Biochemist: An arginine stands on a strand of our target, a bacterial gamma-butyrobetaine hydroxylase-like N-terminal domain-containing protein. The target sequence is: MEYHVPKLITRNSQSELKIIWNDGKECLYSLRELRALCMCALCRHEITGERLVKIENIPEDINLTNIEIVGNYALSFTWTDNHSTGIYSYDYLRSLCKVSK

The 94-residue minibinder starts as: GLLIGIIIGENGYDLLSDELKKLYKKAKKKSFKKFKKDRKLQRALKYAMLRQEKEKNGNSYDIEIELIAEKDDPDDDNEKNFRLTFKIKIYEKQ

Predicted structure:
């Protein structure tokens, strides 16, 4: 198993986040999709796994107001809808990498 | 609007200017305790990052640099394995 750690985390456009990883891969993430994929207890039922947040209810212009590094394994995001309880592990973020343009 | 960029120094060393690389190497020769006391070096790191970002973004933006130093072991002030992170906030001027 490779350790995945980011080199650079930055906004790629008004709706996208870019992470350049230690192995040189560049991953683009839709901010709206990232918000929808939050794994915290407010967004996903801990017992049933049901998603409590639907992407259609997330504003198309959702954005980040802050990013914090958590330990050496994760990022915490604060969003313009004031949601701040999501911790996204580097492994999770890497698994969500769909597009590198 | 607000743009946020984060460069994790150890991982993103190759993204640093030559000036920043020299200062980063000087910082990493110190223990965490000695680095935290070296305010001149901390200021030099922040100003060098600001220069790098102004060169990339020009004068149309206000840029704030936050330098964050964190220990891997919170109980060891002499630890040399500490992380330097540059948090870059870029604001459009009115």
């Amino acid at each position: 198993m490779e350790y995945h750690v980011p080199k650079l985390i930055t906004r790629n456009s008004q709706s996208e986040l870019k992470i350049i990883w230690n192995d040189g891969k560049e991953c683009l993430y839709s901010l709206r999709e990232l918000r929808a994929l939050c794994m915290c207890a407010l967004c996903r039922h801990e017992i049933t796994g049901e998603r409590l947040v639907k992407i259609e209810n997330i504003p198309e212009d959702i954005n980040l107001t802050n990013i914090e590094i958590v330990g050496n394994y994760a990022l915490s995001f604060t969003w313009t809808d004031n949601h701040s309880t999501g911790i996204y592990s580097y492994d999770y973020l890497r698994s969500l990498c769909k597009v590198s343009k | 609007g607000l743009l946020i960029g984060i460069i994790i120094g150890e991982n993103g060393y190759d993204l640093l200017s030559d000036e920043l690389k020299k200062l980063y190497k000087k910082a990493k020769k110190k223990s965490f305790k000695k680095f935290k006391k070296d305010r001149k070096l901390q200021r030099a790191l922040k100003y060098a990052m600001l220069r790098q970002e102004k060169e990339k973004n020009g004068n149309s933006y206000d840029i704030e640099i936050e330098l964050i130093a964190e220990k891997d072991d919170p109980d060891d002030d002499n630890e040399k394995n500490f992380r330097l992170t540059f948090k870059i906030k870029i604001y459009e001027k009115q």

How do they meet?

Structural biologist: All structures and binding effects here are computed, not measured. The binder's first strand pairs with the target's backbone at K7 and I9, and binder L3 rests against that arginine, R11. Its third strand reaches target N66 through I69.

Biochemist: The first round swaps a binder loop residue, Y61E. What happens?

Structural biologist: Computed binding goes up, and this becomes the parent sequence for further swaps. Neither tyrosine nor glutamate steadily touches the target, so contacts don't explain the gain.

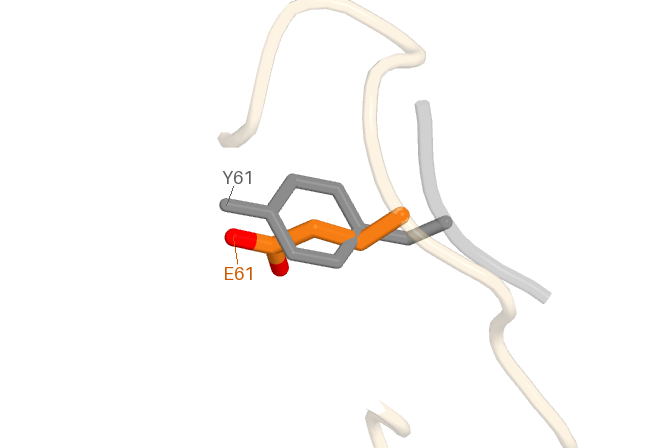
Binder swap Y61E, with the old side chain gray and the new orange; target residues, blue in other close-ups, are too distant to appear. Here and below, any dashes link polar atoms that lie close in one sampled model; the text counts only contacts that most of the models share.

Biochemist: What about K87N, on the third strand?

Structural biologist: It is expected to reduce affinity, so lysine stays. K87 hydrogen-bonds to target N66 and the I67 backbone and forms a salt bridge with target E68. Asparagine probably lacks the necessary reach and charge, though the variant cannot be placed reliably.

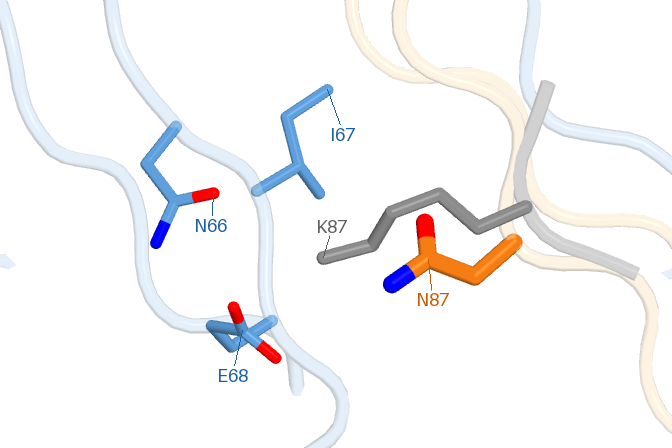
Binder swap K87N beside target N66, I67 and E68.

Biochemist: And G5E, K30L and K46R together?

Structural biologist: They are predicted to boost binding, and all enter the parent sequence. On the first strand, glycine only grazes target I9 and T10, whereas glutamate lies against T10 and hydrogen-bonds to it. That may outweigh lost backbone bonds from binder L2 and I4 to target R11. Positions 30 and 46 make no lasting contact, but no swap is isolated.

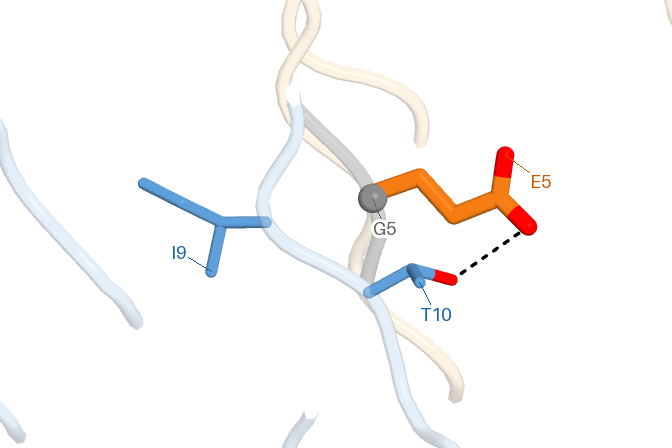
Binder swap G5E near target I9 and T10.

Biochemist: How does I6L with R83A fare?

Structural biologist: This pair is expected to enhance affinity greatly, and both carry forward. The binder shifts: position 6 trades target I9 and I67 for L8 and T10, while position 83, on the third strand, loses its hydrogen bond to target G71. Binder L3 and I4 give up old contacts, I4 settles against target T10, and E5 gains a backbone hydrogen bond and a salt bridge with target R11. The new strand alignment plausibly explains the gain, whichever swap causes it.

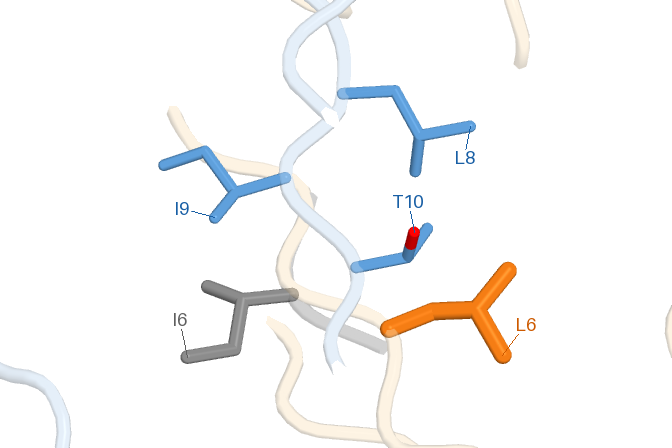
Binder swap I6L with target L8, I9 and T10, the old binder overlaid on the new pose.

Biochemist: What do I4L, E5R and L6N do to that strand?

Structural biologist: Computed binding goes down sharply, and the parent sequence stands. No dependable pose emerges. Arginine at 5 would face target R11 with a like charge, and polar asparagine would suit target L8 poorly, so either could contribute.

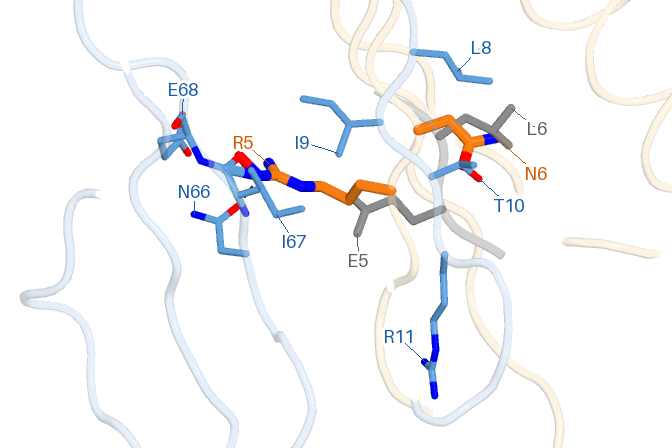
Binder swaps E5R and L6N amid target L8 through R11 and N66 through E68.

Biochemist: Suppose the only swap is E5I?

Structural biologist: It is predicted to be very harmful and is dropped. Isoleucine keeps the backbone bond to target R11 and reaches target T10, N66 and I67, but cannot form the salt bridge. Binder I4 also leaves target T10. New backbone bonds from binder L2 and L3 don't compensate, suggesting that glutamate's side chain matters.

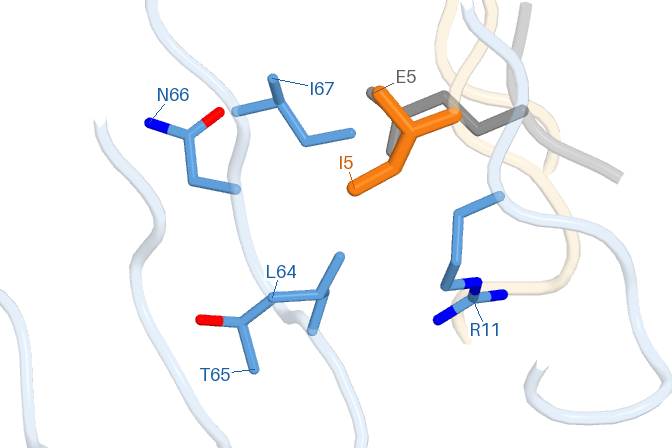
Binder swap E5I with target R11 and L64 through I67.

Biochemist: This round combines I4F, E5Q and K87I. What is the result?

Structural biologist: They are expected to reduce affinity severely, so none is kept. The binder's placement is uncertain, but glutamine removes the charge that pairs with target R11, and isoleucine cannot make lysine's hydrogen bonds to target N66 and I67. Phenylalanine might also crowd target T10.

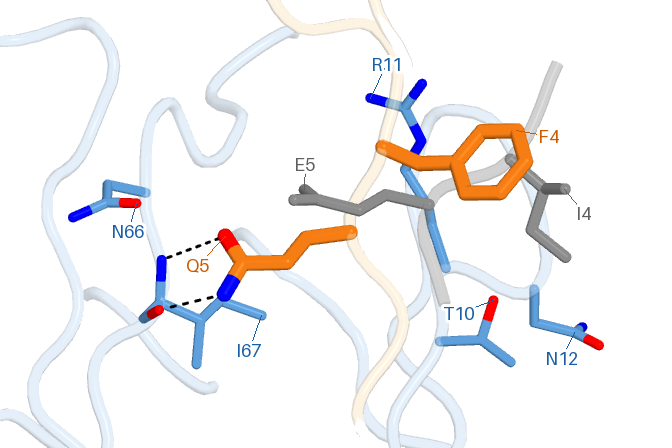
Binder swaps E5Q and I4F near target T10, R11, N12, N66 and I67.

Biochemist: How about L6I, D14S, Y24R and D75E?

Structural biologist: The set is predicted to be helpful and joins the parent sequence. Isoleucine lies against target L8 and T10 as leucine does, and its branched shape generally suits strands. Loop residue S14 merely brushes target K7, giving up aspartate's salt bridge. Positions 24, in a helix, and 75, in a loop, have no stable target partner. The contacts don't reveal the source of the gain.

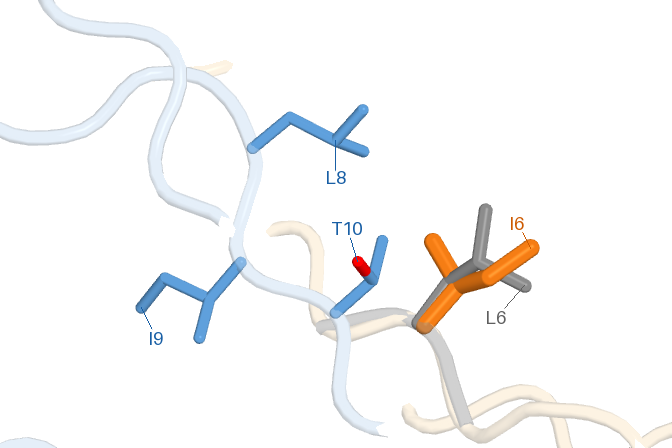
Binder swap L6I against target L8, I9 and T10.

Biochemist: And L2I, near the binder's tip?

Structural biologist: It is predicted to be harmless, with binding about unchanged, and the parent sequence keeps leucine. Either side chain only skims target R11 and S13, which probably leaves little to gain or lose.

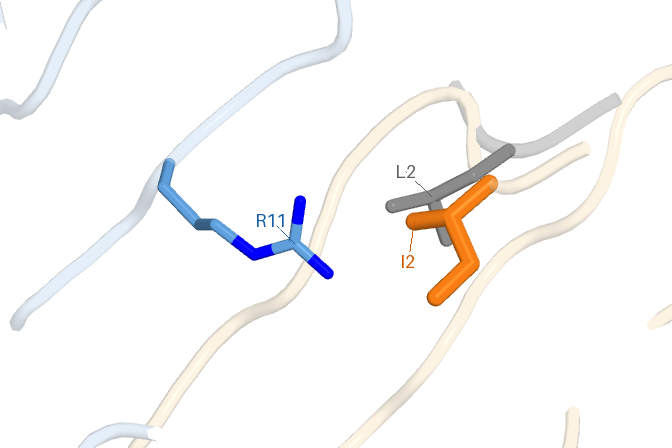
Binder swap L2I near target R11.

Biochemist: What follows from L2M, E5D and S14D?

Structural biologist: Computed binding goes down steeply, so they are set aside. D5 retains the backbone bond and salt bridge with target R11, D14 regains its bridge to target K7, and M2 remains peripheral. However, the shorter D5 no longer nestles against the arginine, binder I4 loses target T10, and binder N11 loses its hydrogen bond to target N72. Charge pairing alone seems insufficient.

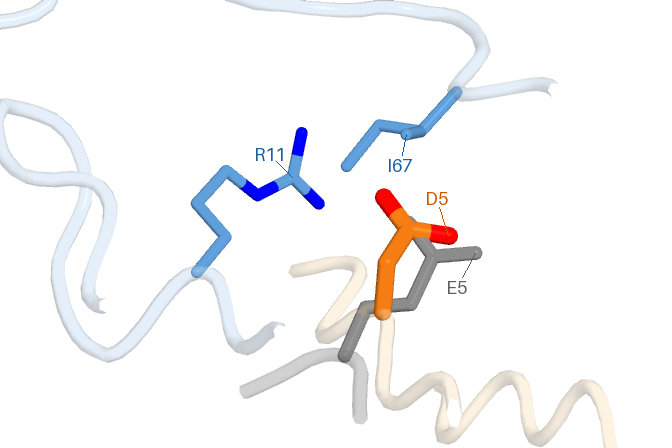
Binder swap E5D with target R11 and I67.

Biochemist: Take L15D, F32R and R46Y. Where do they lead?

Structural biologist: They are predicted to diminish binding greatly, leaving the parent sequence unchanged. Loop residue L15 covers target K7 and L8, and aspartate would remove that nonpolar cover. This is tentative: there is no trustworthy pose, and the helix swaps, though outside the parent's interface, could disturb the fold.

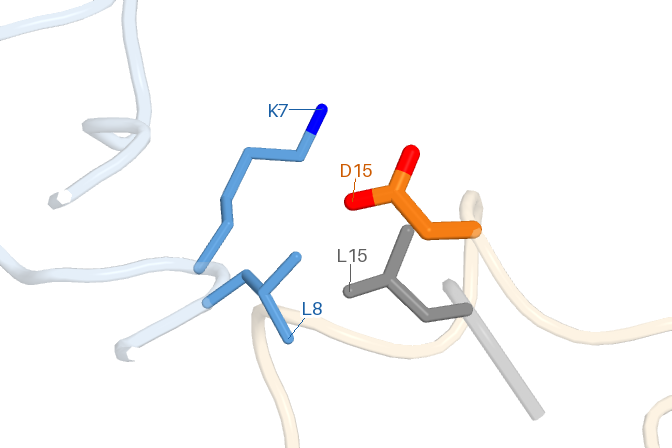
Binder swap L15D beside target K7 and L8.

Biochemist: What of I8V, G12S and K87E?

Structural biologist: That round is expected to reduce affinity markedly and isn't adopted. With the complex unresolved, I can only infer causes. Valine offers target L8 less surface, serine adds bulk to a loop near target P6 and K7, and glutamate replaces lysine's hydrogen-bond donor with a negative charge near target E68.

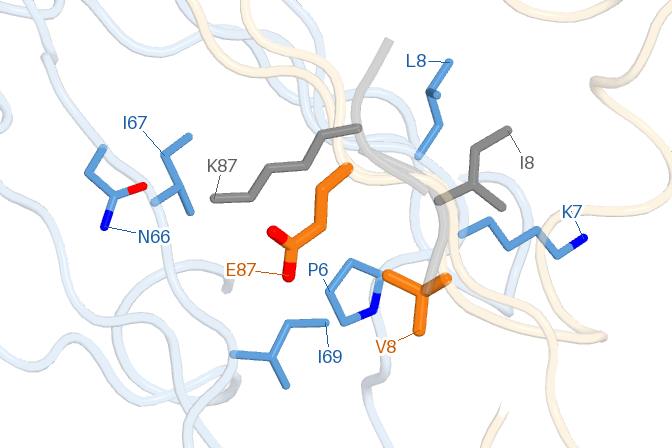
Binder swaps I8V and K87E with target P6 through L8, N66, I67 and I69.

Biochemist: And I4A, G12Q and E70L?

Structural biologist: They are predicted to be very harmful, and none carries forward. No clear binding arrangement appears. Alanine would cover less of target T10, and glutamine might strain the loop beside target P6 and K7. E70, on the second strand, hardly reaches target I69, so its part is unclear.

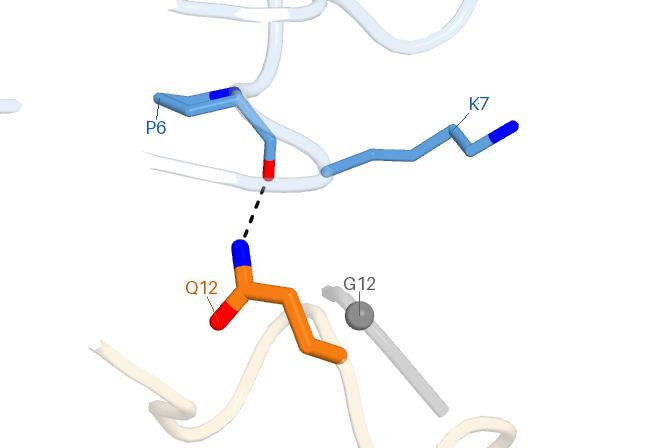
Binder swap G12Q near target P6 and K7.

Biochemist: How do L2I, I4V, E5A and I6T turn out?

Structural biologist: Computed binding goes far down, so the parent sequence holds. V4 moves from target T10 to the L64 through I67 stretch, with I2 grazing target T65. A5 keeps backbone bonding but loses the salt bridge to target R11. T6 hydrogen-bonds to target T10 but leaves target L8, and binder N11 releases target N72. The new contacts apparently cannot replace the old.

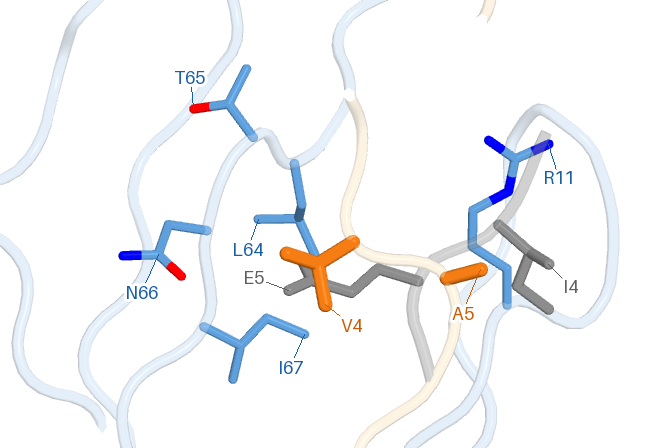
Binder swaps I4V and E5A with target R11 and L64 through I67, the old binder overlaid on the new pose.

Biochemist: What happens with I4T, I8L and N11V?

Structural biologist: They are expected to reduce affinity strongly and are discarded. The pose is doubtful, but valine cannot reproduce the side-chain hydrogen bonding of N11, which meets target N72 and leans on target V5. The strand swaps may also loosen the fit against target T10 and L8.

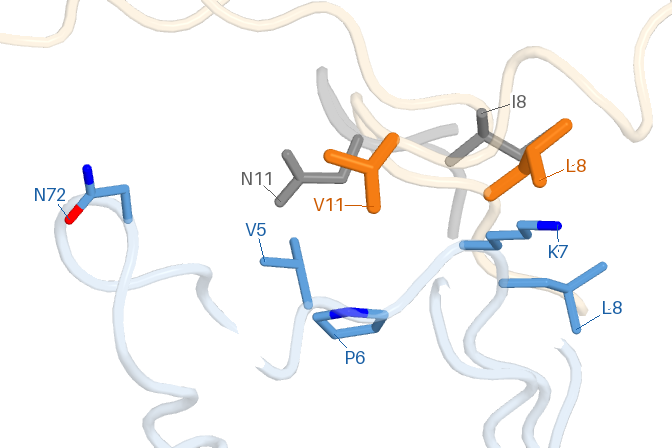
Binder swaps N11V and I8L with target V5 through L8 and N72.

Biochemist: And I7K alone?

Structural biologist: It is predicted to diminish binding drastically, so isoleucine stays. I7 pairs its backbone with target I9 and rests its side chain on target I67. Lysine yields no reliable pose, probably because its charge suits that nonpolar spot poorly.

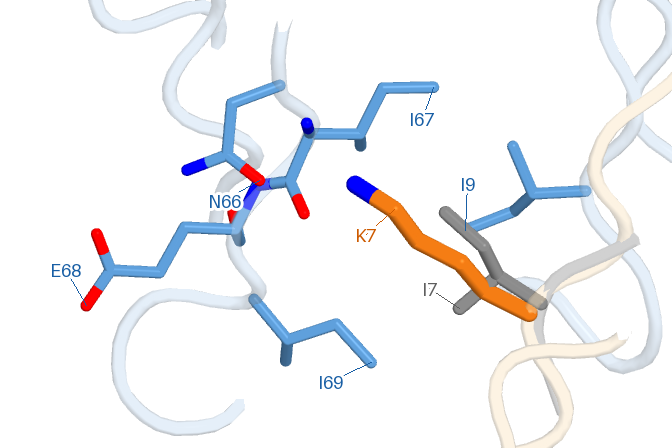
Binder swap I7K with target I9 and N66 through I69, the variant overlaid on the earlier pose.

Biochemist: Which design comes out best?

Structural biologist: The parent sequence carrying G5E, D14S, Y24R, K30L, K46R, Y61E, D75E and R83A. Its predicted binding is far better than at the start, with a confidently modelled interface. It reads: GLLIEIIIGENGYSLLSDELKKLRKKAKKLSFKKFKKDRKLQRALRYAMLRQEKEKNGNSEDIEIELIAEKDDPEDDNEKNFALTFKIKIYEKQ

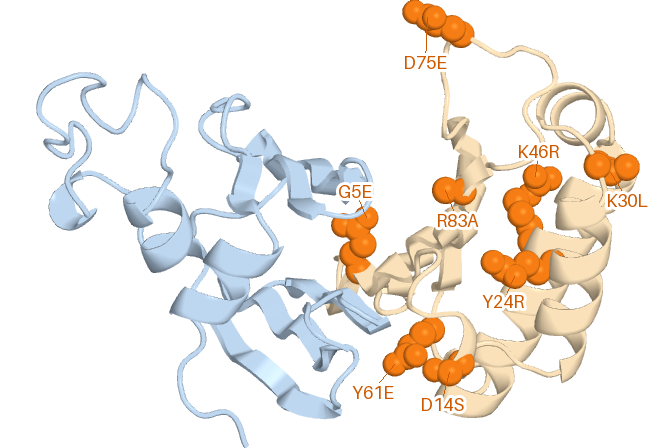
The final complex, with the target pale blue, the binder pale orange and side chains that differ from the start as orange spheres.

Biochemist: So what does this target want from a binder?

Structural biologist: The predictions favor a strand that pairs with the backbone of target I9 and R11. Single swaps support glutamate at binder position 5 for target R11, nonpolar isoleucine at 7 for target I67, and lysine at 87 for hydrogen bonds to target N66 and I67. Combined swaps suggest, less firmly, isoleucines at 4, 6 and 8 over target T10 and L8, asparagine at 11 for target N72, glycine at 12, and leucine at 15 against target K7 and L8. A salt bridge to target K7 appears dispensable. The predictions argue against shortening or neutralizing binder E5, replacing K87, or putting polar or charged side chains at the nonpolar contacts.